Reading the side chains of a minibinder against a restriction endonuclease

The target is a restriction endonuclease, or possibly one domain of it, from a Bacillota bacterium: MAYPPYYIIKNRLPQPDLNDILKAISLQQEYIEHIRDTKNEKSRKIELVLKPGLEKLGFSHSVTNRSYPLFQQGCLFEVDYFNPPKGIAIEIERSNLYTKVWLALIKMLEAEKIRHGLIMVPTQRTFRNKLENSYEITYKRLRDSTRNLLCHLDSLIVIGY

The starting design is a helical minibinder of 78 residues: MSRRVAEKLLDLMIEEVKEDLDDIESMEEAKKELKEAFEELEKSHGDPELKEAFREALRKALRLIEEAIREKRRRERR

Backbone model:
């Protein structure tokens, strides 16, 4: 199976743009999997591994209103990656609870300039000595819960890592 | 984001908390994650009434987890 795996909940992102992002992620597979599987590592390390490749594609890292007026004035939200010309946001999550995934979606729904939302979640996590597939669980919850809640979003894609 | 959509998402977050928790260690981790989500929400500037609704939902989720921990500990003392 090709890496990274992904599920589409809704998609109007041009296939070349999606393919370029998936390729940027796949080139870093070994680093991402190592960070994923290392106890107490943070998703920010994955953000930093992906930074050179995503910046070549036009993404900016750690976007707030200070760098680009994405949210209403006074909002201090931060998006992990945003591509202004293409309206693509990427959020990288590592949480045991899927609350952070819902918050990532809320951030995407608060910014009308975000047209395409990509949420990266791990395909495996050790949780209480059990291996949990957060990627499959996240997809099913978003698929089942958000069909009529996506507002202005043209795309919502769950990427496994 | 409309108020109706935001309220629906908050309801889904609360139901998710209720469904995912089955032992004290997972409940403690959930508390940590909710506190981090609360910190992130405080960075929002949107509609004040909607922001307060988010706060109240997160407080409710924390109370539910704390009650579940207390109940689980009571049963384990037996």
């Amino acid at each position: 199976m090709a890496y990274p795996p992904y599920y589409i909940i809704k998609n109007r992102l041009p296939q070349p743009d999606l393919n370029d992002i998936l390729k940027a992620i796949s080139l870093q597979q070994e680093y991402i999997e190592h960070i994923r599987d290392t106890k107490n590592e943070k998703s920010r390390k994955i953000e930093l591994v992906l930074k050179p490749g995503l910046e070549k594609l036009g993404f900016s890292h750690s976007v707030t209103n200070r760098s680009y007026p994405l949210f209403q004035q006074g909002c201090l939200f931060e998006v992990d990656y945003f591509n202004p010309p293409k309206g693509i946001a990427i959020e990288i999550e590592r949480s045991n609870l899927y609350t952070k995934v819902w918050l990532a979606l809320i951030k995407m729904l608060e910014a009308e300039k975000i047209r395409h939302g990509l949420i990266m979640v791990p395909t495996q996590r050790t949780f209480r000595n059990k291996l949990e597939n957060s990627y499959e669980i996240t997809y099913k919850r978003l698929r089942d819960s958000t069909r009529n809640l996506l507002c202005h979003l043209d795309s919502l894609i769950v990427i496994g890592y | 984001m409309s108020r109706r959509v935001a309220e629906k998402l908050l309801d889904l977050m609360i139901e998710e908390v209720k469904e995912d928790l089955d032992d004290i260690e997972s409940m403690e981790e959930a508390k940590k994650e909710l506190k981090e989500a609360f910190e992130e929400l405080e960075k929002s500037h949107g509609d004040p009434e909607l922001k307060e609704a988010f706060r109240e939902a997160l407080r409710k989720a924390l109370r539910l987890i704390e009650e579940a921990i207390r109940e689980k500990r009571r049963r384990e003392r037996r």

The site centers on a target helix carrying Thr99, Trp102, Leu103, Ile106, Leu109 and Glu110. The binder's first helix lies against it and also reaches the target's Arg141, Ser145, Leu149 and Cys151. The binder's second helix and the loop after it meet target loops around Arg128, Leu97 and Phe77, while its third helix touches Ile106.

Nothing here is measured: the structures are computed, and each outcome rests on how a model scores the interface. Every step makes one or more swaps in the parent sequence, meaning the best design so far, and is judged against it.

The first swap is Asp22 to Glu, in the loop after the binder's first helix, where the aspartate has no stable contact with the target. What does a longer acid do here?

Prediction: The score is about the same, and the parent sequence stays. Glu22 forms a salt bridge with the target's Lys130, but an exposed charge pair competes with water and may be worth little.

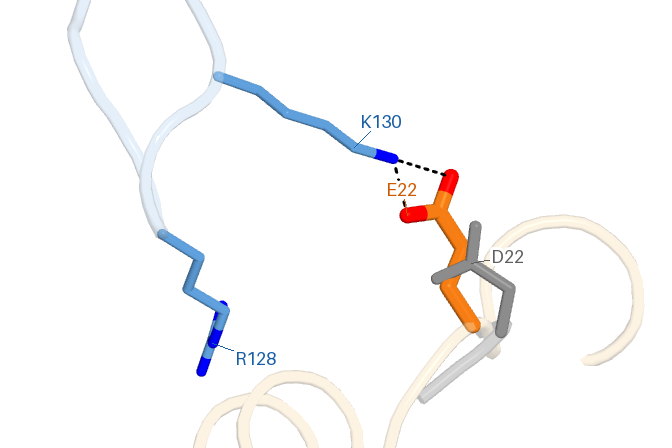
Asp22 to Glu near the target's Arg128 and Lys130, with the old side chain gray, the new one orange and target residues blue. These views use one predicted model apiece and draw its polar contacts as dashes; a bond that most other predictions lack is treated as absent in the text.

Next come Asp20 to Met, Glu36 to Arg and Lys43 to Asp together. Binder residues Asp20 and Glu36 form salt bridges with the target's Arg141 and Lys100. Lys43 rests against the target's Leu76 and Phe77, and its backbone hydrogen-bonds to that of Leu76. How does the interface take these changes of charge?

Prediction: The variant is a poorer predicted binder and is dropped. The model cannot place it reliably, so its contacts are unknown. Removing two acids that face positive target residues is a plausible cause, though no single swap can be blamed.

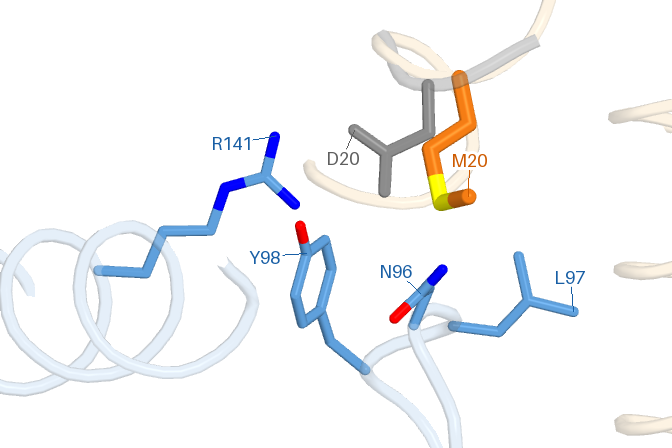
Asp20 to Met, with the target's Asn96, Leu97, Tyr98 and Arg141.

What about Lys43 to Ala alone, which cuts short the binder side chain lying against the target's Leu76 and Phe77?

Prediction: Little changes by the score, so the lysine stays. Ala43 only grazes the target's Gly74 and Leu76, which suggests that the lysine's contacts contribute little.

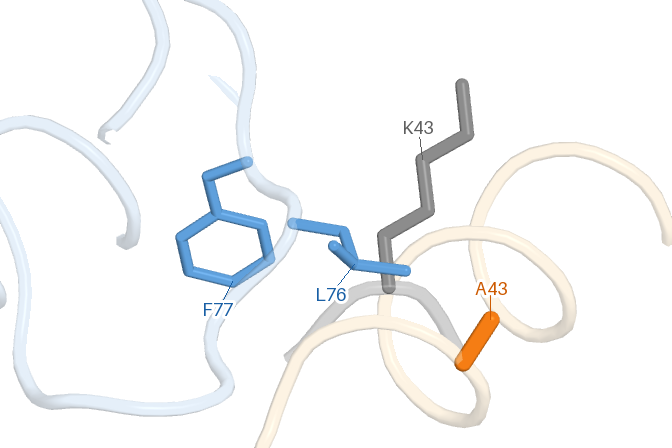
Lys43 to Ala beside the target's Leu76 and Phe77.

In the binder's first helix, Leu9 sits against the target's Trp102 and Leu149. How does Leu9 to Phe, a larger and flatter hydrophobic group, fare?

Prediction: It comes out level with the parent sequence and is not kept. Phe9 still meets Trp102 but exchanges Leu149 for Thr99, apparently an even trade.

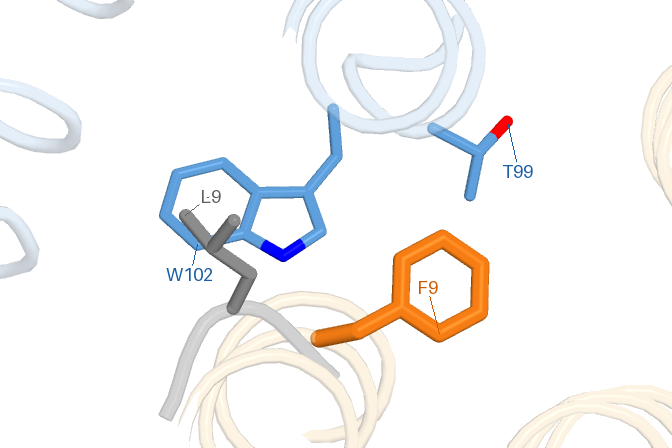
Leu9 to Phe with the target's Thr99 and Trp102, the old binder laid onto the new pose.

The binder's Glu25, in its second helix, just brushes the target's Arg128. What follows from Glu25 to Gln, which keeps the shape and removes the charge?

Prediction: There is no real difference, and the parent sequence stands. Gln25 has no lasting target contact, and the glutamate probably had little to lose.

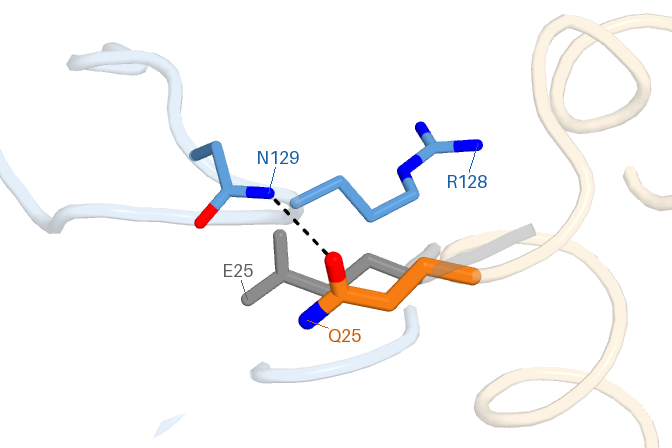
Glu25 to Gln near the target's Arg128 and Asn129.

Next door, the binder's Ser26 lies against the same Arg128. What happens when Ser26 to Glu adds a charge there?

Prediction: The two designs score alike, so the serine remains. Glu26 settles against the target's Phe127 and forms no salt bridge with the arginine, which may be why the charge brings nothing.

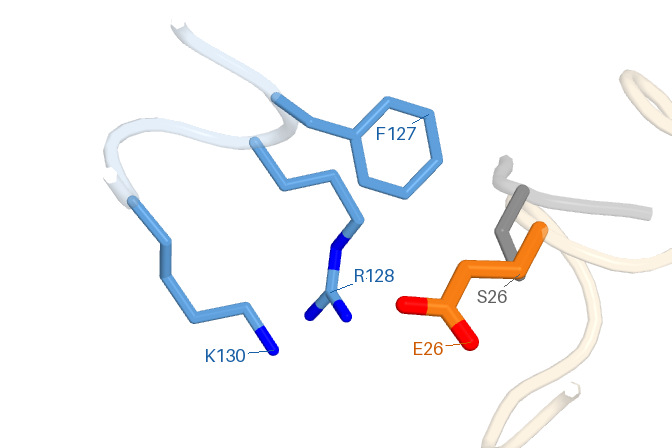
Ser26 to Glu among the target's Phe127, Arg128 and Lys130.

Back in the first helix, the binder's Lys8 leans on the target's Leu149. Does Lys8 to Arg, one positive residue for another, matter?

Prediction: The variant is a better predicted binder and becomes the parent sequence. Arg8 touches the same Leu149, while the salt bridges from the binder's Glu36 and Glu40 to the target's Lys100 and Lys107 disappear. Arginine's broad tip may cover the leucine better, but the contacts do not explain the gain.

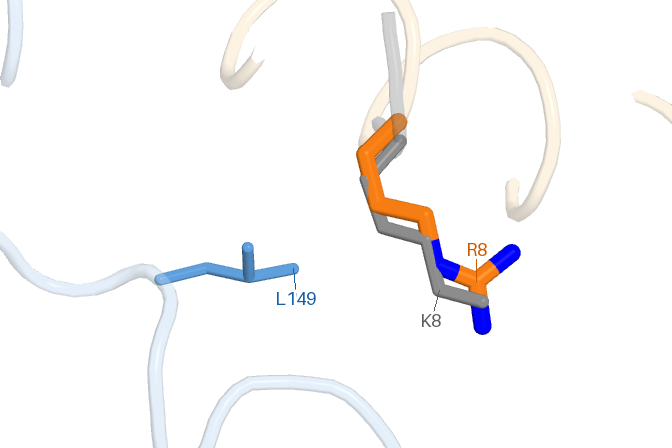
Lys8 to Arg against the target's Leu149.

In the loop after the binder's second helix, Ser44 now touches the target's Leu76 and Phe77 and shares a backbone hydrogen bond with Leu76. What is the effect of Ser44 to Asn?

Prediction: The score holds steady, and the swap is set aside. Asn44 makes the same contacts, as might be expected when the hydrogen bond belongs to the backbone.

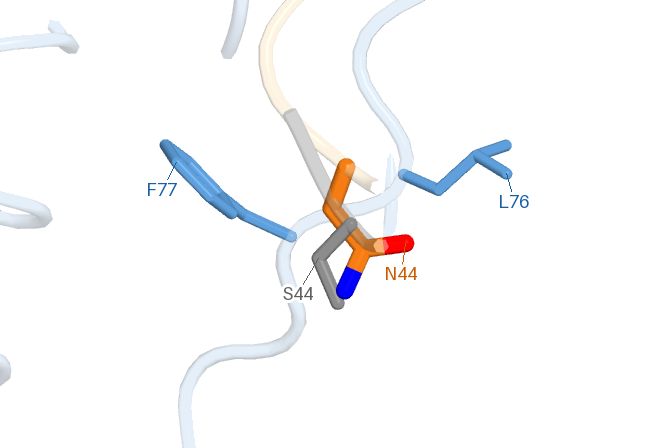
Ser44 to Asn beside the target's Leu76 and Phe77.

Ser26 to Val puts a small hydrophobic group where the binder's serine meets the target's Arg128. How does that compare?

Prediction: It is neither superior nor inferior by the score, and is not adopted. Val26 touches both Arg128 and Phe127. With serine, glutamate and valine faring alike, this position seems permissive.

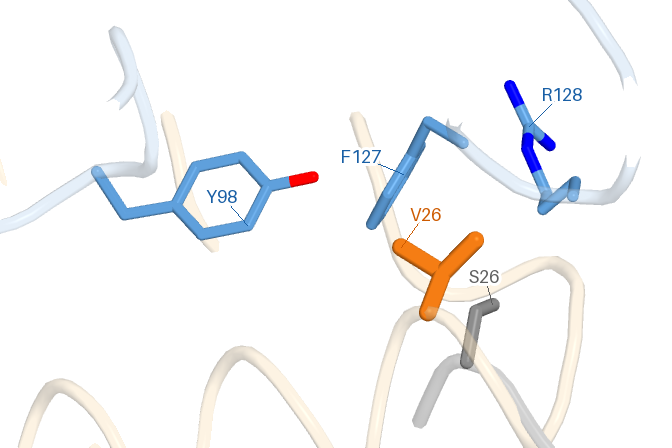
Ser26 to Val with the target's Tyr98, Phe127 and Arg128.

At the start of the binder, Met1 lies on the target's Ile106, Leu109 and Glu110, with a backbone hydrogen bond to Glu110. What does Met1 to Trp bring?

Prediction: This design is inferior by the score and is discarded. Trp1 touches the same residues, but the hydrogen bond goes, and the binder's Val5, Leu9 and Leu12 lose touch with the target's Cys151, Leu149 and Ser145. The rigid ring may shift the first helix away from that surface.

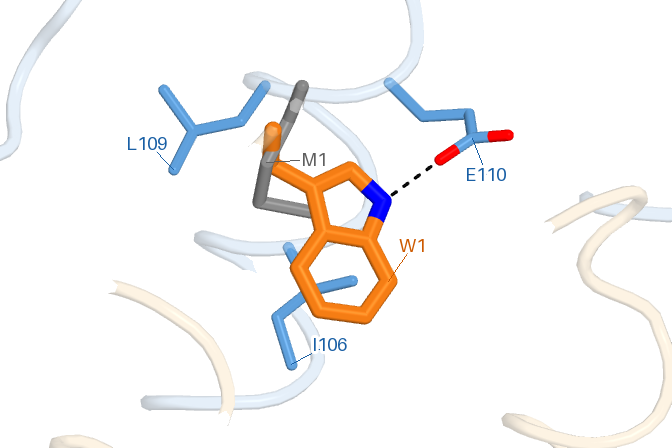
Met1 to Trp against the target's Ile106, Leu109 and Glu110.

The next step combines Leu12 to Ile, Met13 to Val and His45 to Phe. In the binder's first helix, Leu12 meets the target's Trp102 and Ser145, and Met13 meets Thr99 and Trp102. The loop residue His45 touches the target's Phe77 and hydrogen-bonds to Glu110. What is the net result?

Prediction: It is a draw, and the parent sequence is unchanged. Ile12 and Val13 keep their predecessors' partners, and Phe45 rests on Phe77 and Glu110 without the hydrogen bond. Other hydrophobic shapes seem acceptable beside Trp102, although opposing effects could be canceling.

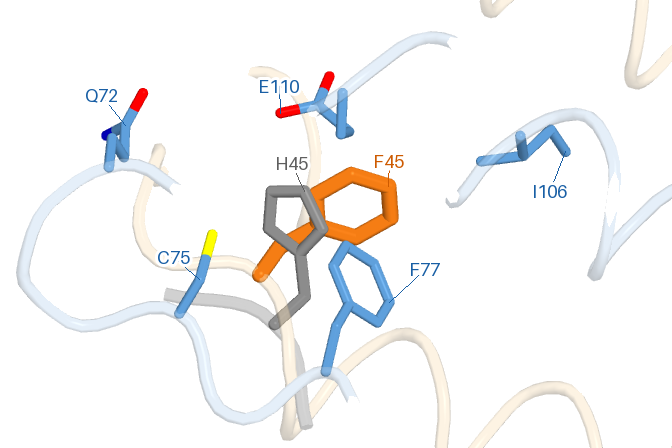
His45 to Phe, with the target's Gln72, Cys75, Phe77, Ile106 and Glu110.

Now take Glu16 to His, Ser26 to Glu and Phe54 to Tyr together. The binder's Glu16 lies against the target's Trp102 and Arg141, with a hydrogen bond to the first and a salt bridge to the second. Ser26 touches the target's Arg128, and Phe54, in the third helix, makes only glancing contact with Ile106. Which way does this go?

Prediction: The combination is superior by the score, and all three swaps enter the parent sequence. His16 stays against Trp102 and hydrogen-bonds to Arg141, while Glu26 lies along Arg128. Tyr54 sits more fully on Ile106 and adds a hydrogen bond to the target's Glu110. Ser26 to Glu made no difference alone earlier, which points toward the other two swaps, but neither is tested separately.

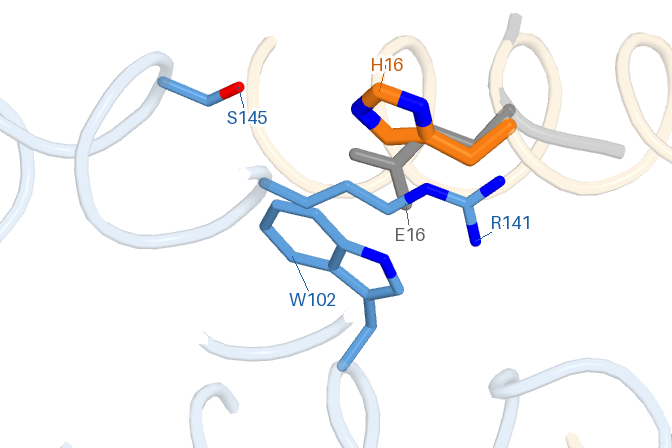
Glu16 to His with the target's Trp102, Arg141 and Ser145.

The binder's Met13 still covers the target's Thr99 and Trp102. How does the site respond to Met13 to Arg, which is also long and flexible but carries a charge?

Prediction: The result is a far poorer predicted binder, with no trustworthy placement on the target, and it is rejected. Since valine was tolerated here in a combined step, the likely trouble is forcing a bulky charged group into a largely nonpolar contact.

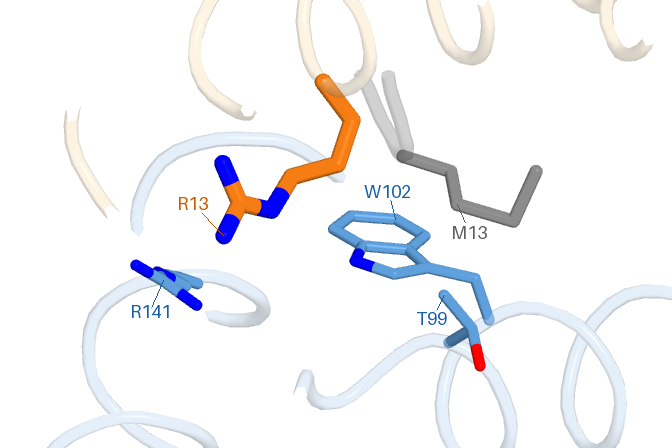
Met13 to Arg with the target's Thr99, Trp102 and Arg141, the variant laid onto the earlier design's pose.

In the current parent sequence, His45 touches the target's Cys75 and hydrogen-bonds to the backbone of Gln73. What does His45 to Phe do by itself?

Prediction: The score falls, so the histidine stays. Phe45 moves over to the target's Phe77 and Glu110, and the hydrogen bonds from the binder's Tyr54 to Glu110 and His16 to Arg141 are lost. The ring may disturb Tyr54's bond, which did not exist when this swap was part of a neutral combination.

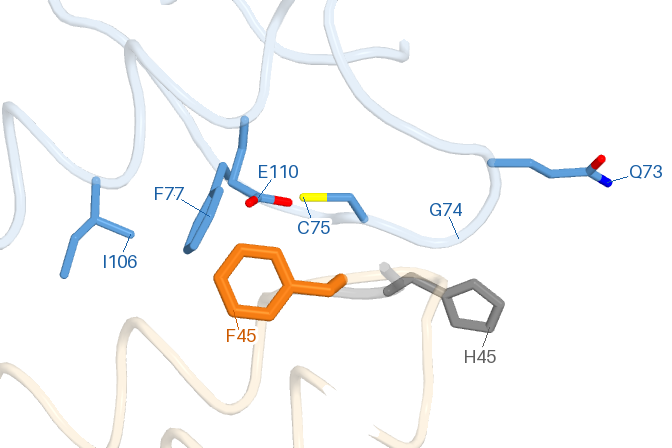
His45 to Phe among the target's Gln73, Gly74, Cys75, Phe77, Ile106 and Glu110.

Leu10 to Tyr, Leu12 to Gln and Glu26 to Met arrive together. The binder's Leu10 touches the target's Ile106, Leu12 touches Trp102 and Ser145, and Glu26 touches Arg128. How does this redistribution of polar groups fare?

Prediction: It is far inferior by the score, and none of it is kept. Tyr10 remains on Ile106, Met26 shifts to the target's Phe127, and Gln12 hydrogen-bonds to Ser145 but leaves Trp102. The binder's His16 also loses its bond to Arg141. Uncovering the tryptophan is a reasonable suspect, though the tyrosine's bulk or the methionine could contribute.

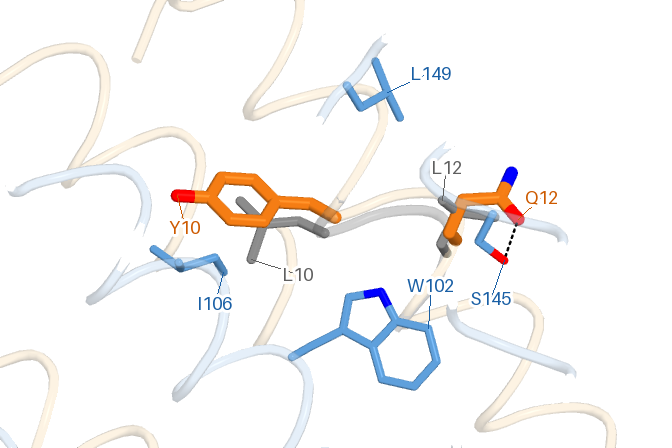
Leu12 to Gln and Leu10 to Tyr, with the target's Trp102, Ile106, Ser145 and Leu149.

His45 to Tyr offers a ring with a hydroxyl in place of the binder histidine that meets the target's Cys75 and the Gln73 backbone. What is the outcome?

Prediction: The score hardly moves, and the parent sequence is retained. Tyr45 only skims the target's Gly74, Cys75 and Leu76. The histidine's hydrogen bond thus looks dispensable, so its loss alone is unlikely to explain the phenylalanine result.

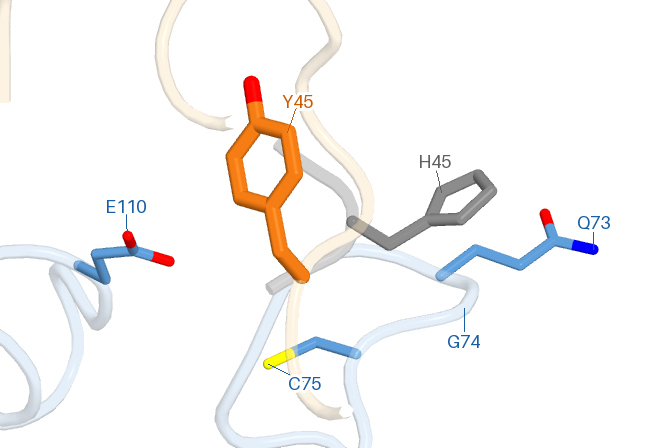
His45 to Tyr near the target's Gln73, Gly74, Cys75 and Glu110.

The binder's Leu9 now touches the target's Trp102, Ile106 and Leu149. What comes of Leu9 to Ile, which simply moves the branch closer to the backbone?

Prediction: This is a better predicted binder, and it takes over as the parent sequence. Ile9 keeps Ile106 and Leu149 and exchanges Trp102 for Leu105, while the binder's Leu50 gains contact with the target's Glu110. Given that the larger phenylalanine gained nothing, the benefit probably comes from shape fit among these aliphatic residues.

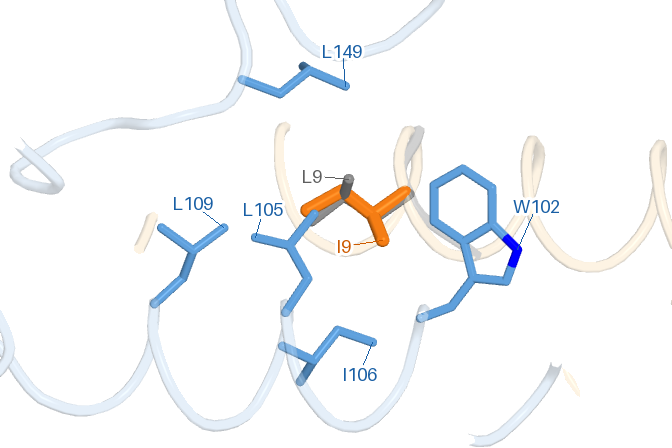
Leu9 to Ile among the target's Trp102, Leu105, Ile106, Leu109 and Leu149.

The binder's Leu21, in the loop after the first helix, has no consistent target contact. What does the same exchange, Leu21 to Ile, do there?

Prediction: The variant is superior by the score and is carried forward. Ile21 reaches the target's Leu97, and the binder's Glu33 gains a hydrogen bond to the backbone of the target's Asn96. The new hydrophobic contact may help seat the binder against this target loop.

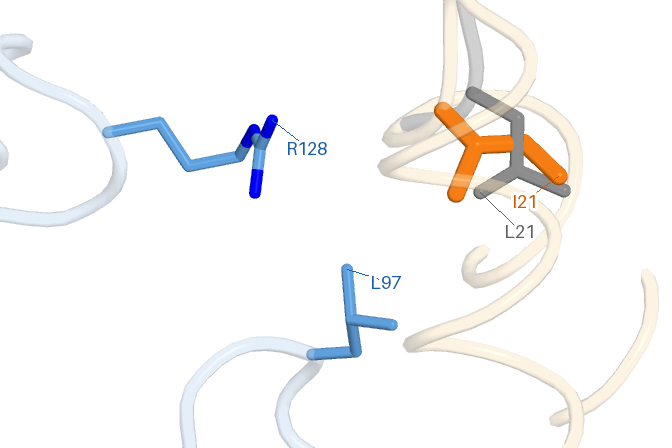
Leu21 to Ile with the target's Leu97 and Arg128.

With both isoleucines in place, the binder's His45 touches the target's Gly74 and Cys75 and hydrogen-bonds to the Gly74 backbone. How does His45 to Phe fare in this setting?

Prediction: It is a far poorer predicted binder, and the histidine is kept. Phe45 touches only Gly74, and the binder's Met1 leaves the target's Cys151 for Ile106 and Glu110. A wholly nonpolar ring may suit this stretch of backbone less well than histidine or tyrosine, but the contacts do not account for so large a drop.

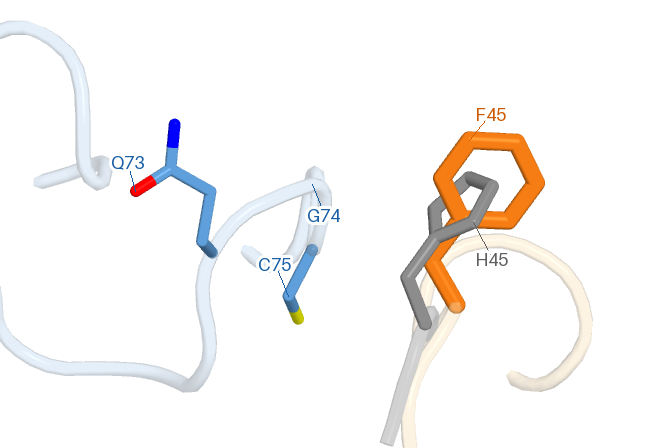
His45 to Phe beside the target's Gln73, Gly74 and Cys75.

The best design overall carries Lys8 to Arg, Leu9 to Ile, Glu16 to His, Leu21 to Ile, Ser26 to Glu and Phe54 to Tyr. It is a far better predicted binder than the starting design, and its interface is modeled with confidence: MSRRVAERILDLMIEHVKEDIDDIEEMEEAKKELKEAFEELEKSHGDPELKEAYREALRKALRLIEEAIREKRRRERR

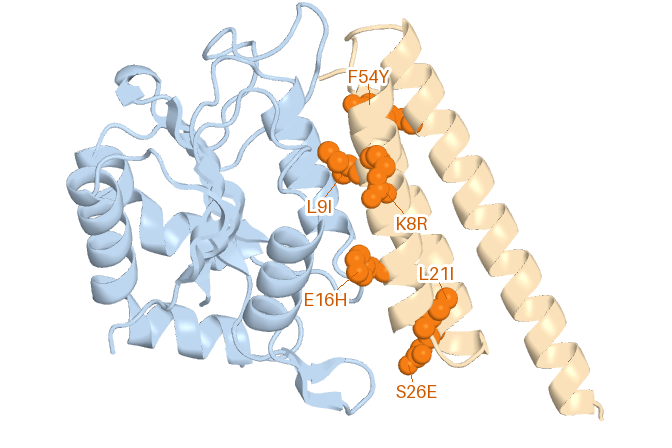
The whole final complex, with the target pale blue, the binder pale orange and the side chains that differ from the start as orange spheres.

The predictions favor a close hydrophobic fit between the binder's first helix and the target's Trp102, Leu105, Ile106 and Leu149. That means isoleucine at binder position 9, nonpolar side chains such as leucine and methionine at 12 and 13, and arginine at 8 beside Leu149. Isoleucine at 21 extends the hydrophobic contact to the target's Leu97.

Around this core, the favored design places polar groups where they have partners. The binder's His16 and Asp20 meet the target's Arg141, Tyr54 meets Glu110, and Glu33 and His45 bond to the backbones of target loops, though none of these bonds is shown to be essential alone. Binder positions 22, 25, 26, 43 and 44 accept the single swaps tried with little predicted effect.

The predictions argue against arginine at binder position 13, tryptophan at 1 and, in the later designs, phenylalanine at 45. Less directly, they discourage a polar residue at 12 and the removal of acids facing the target's Arg141 and Lys100. An added contact or salt bridge is not enough to raise the score: the modeled target appears to favor side chains that fit without displacing their neighbors.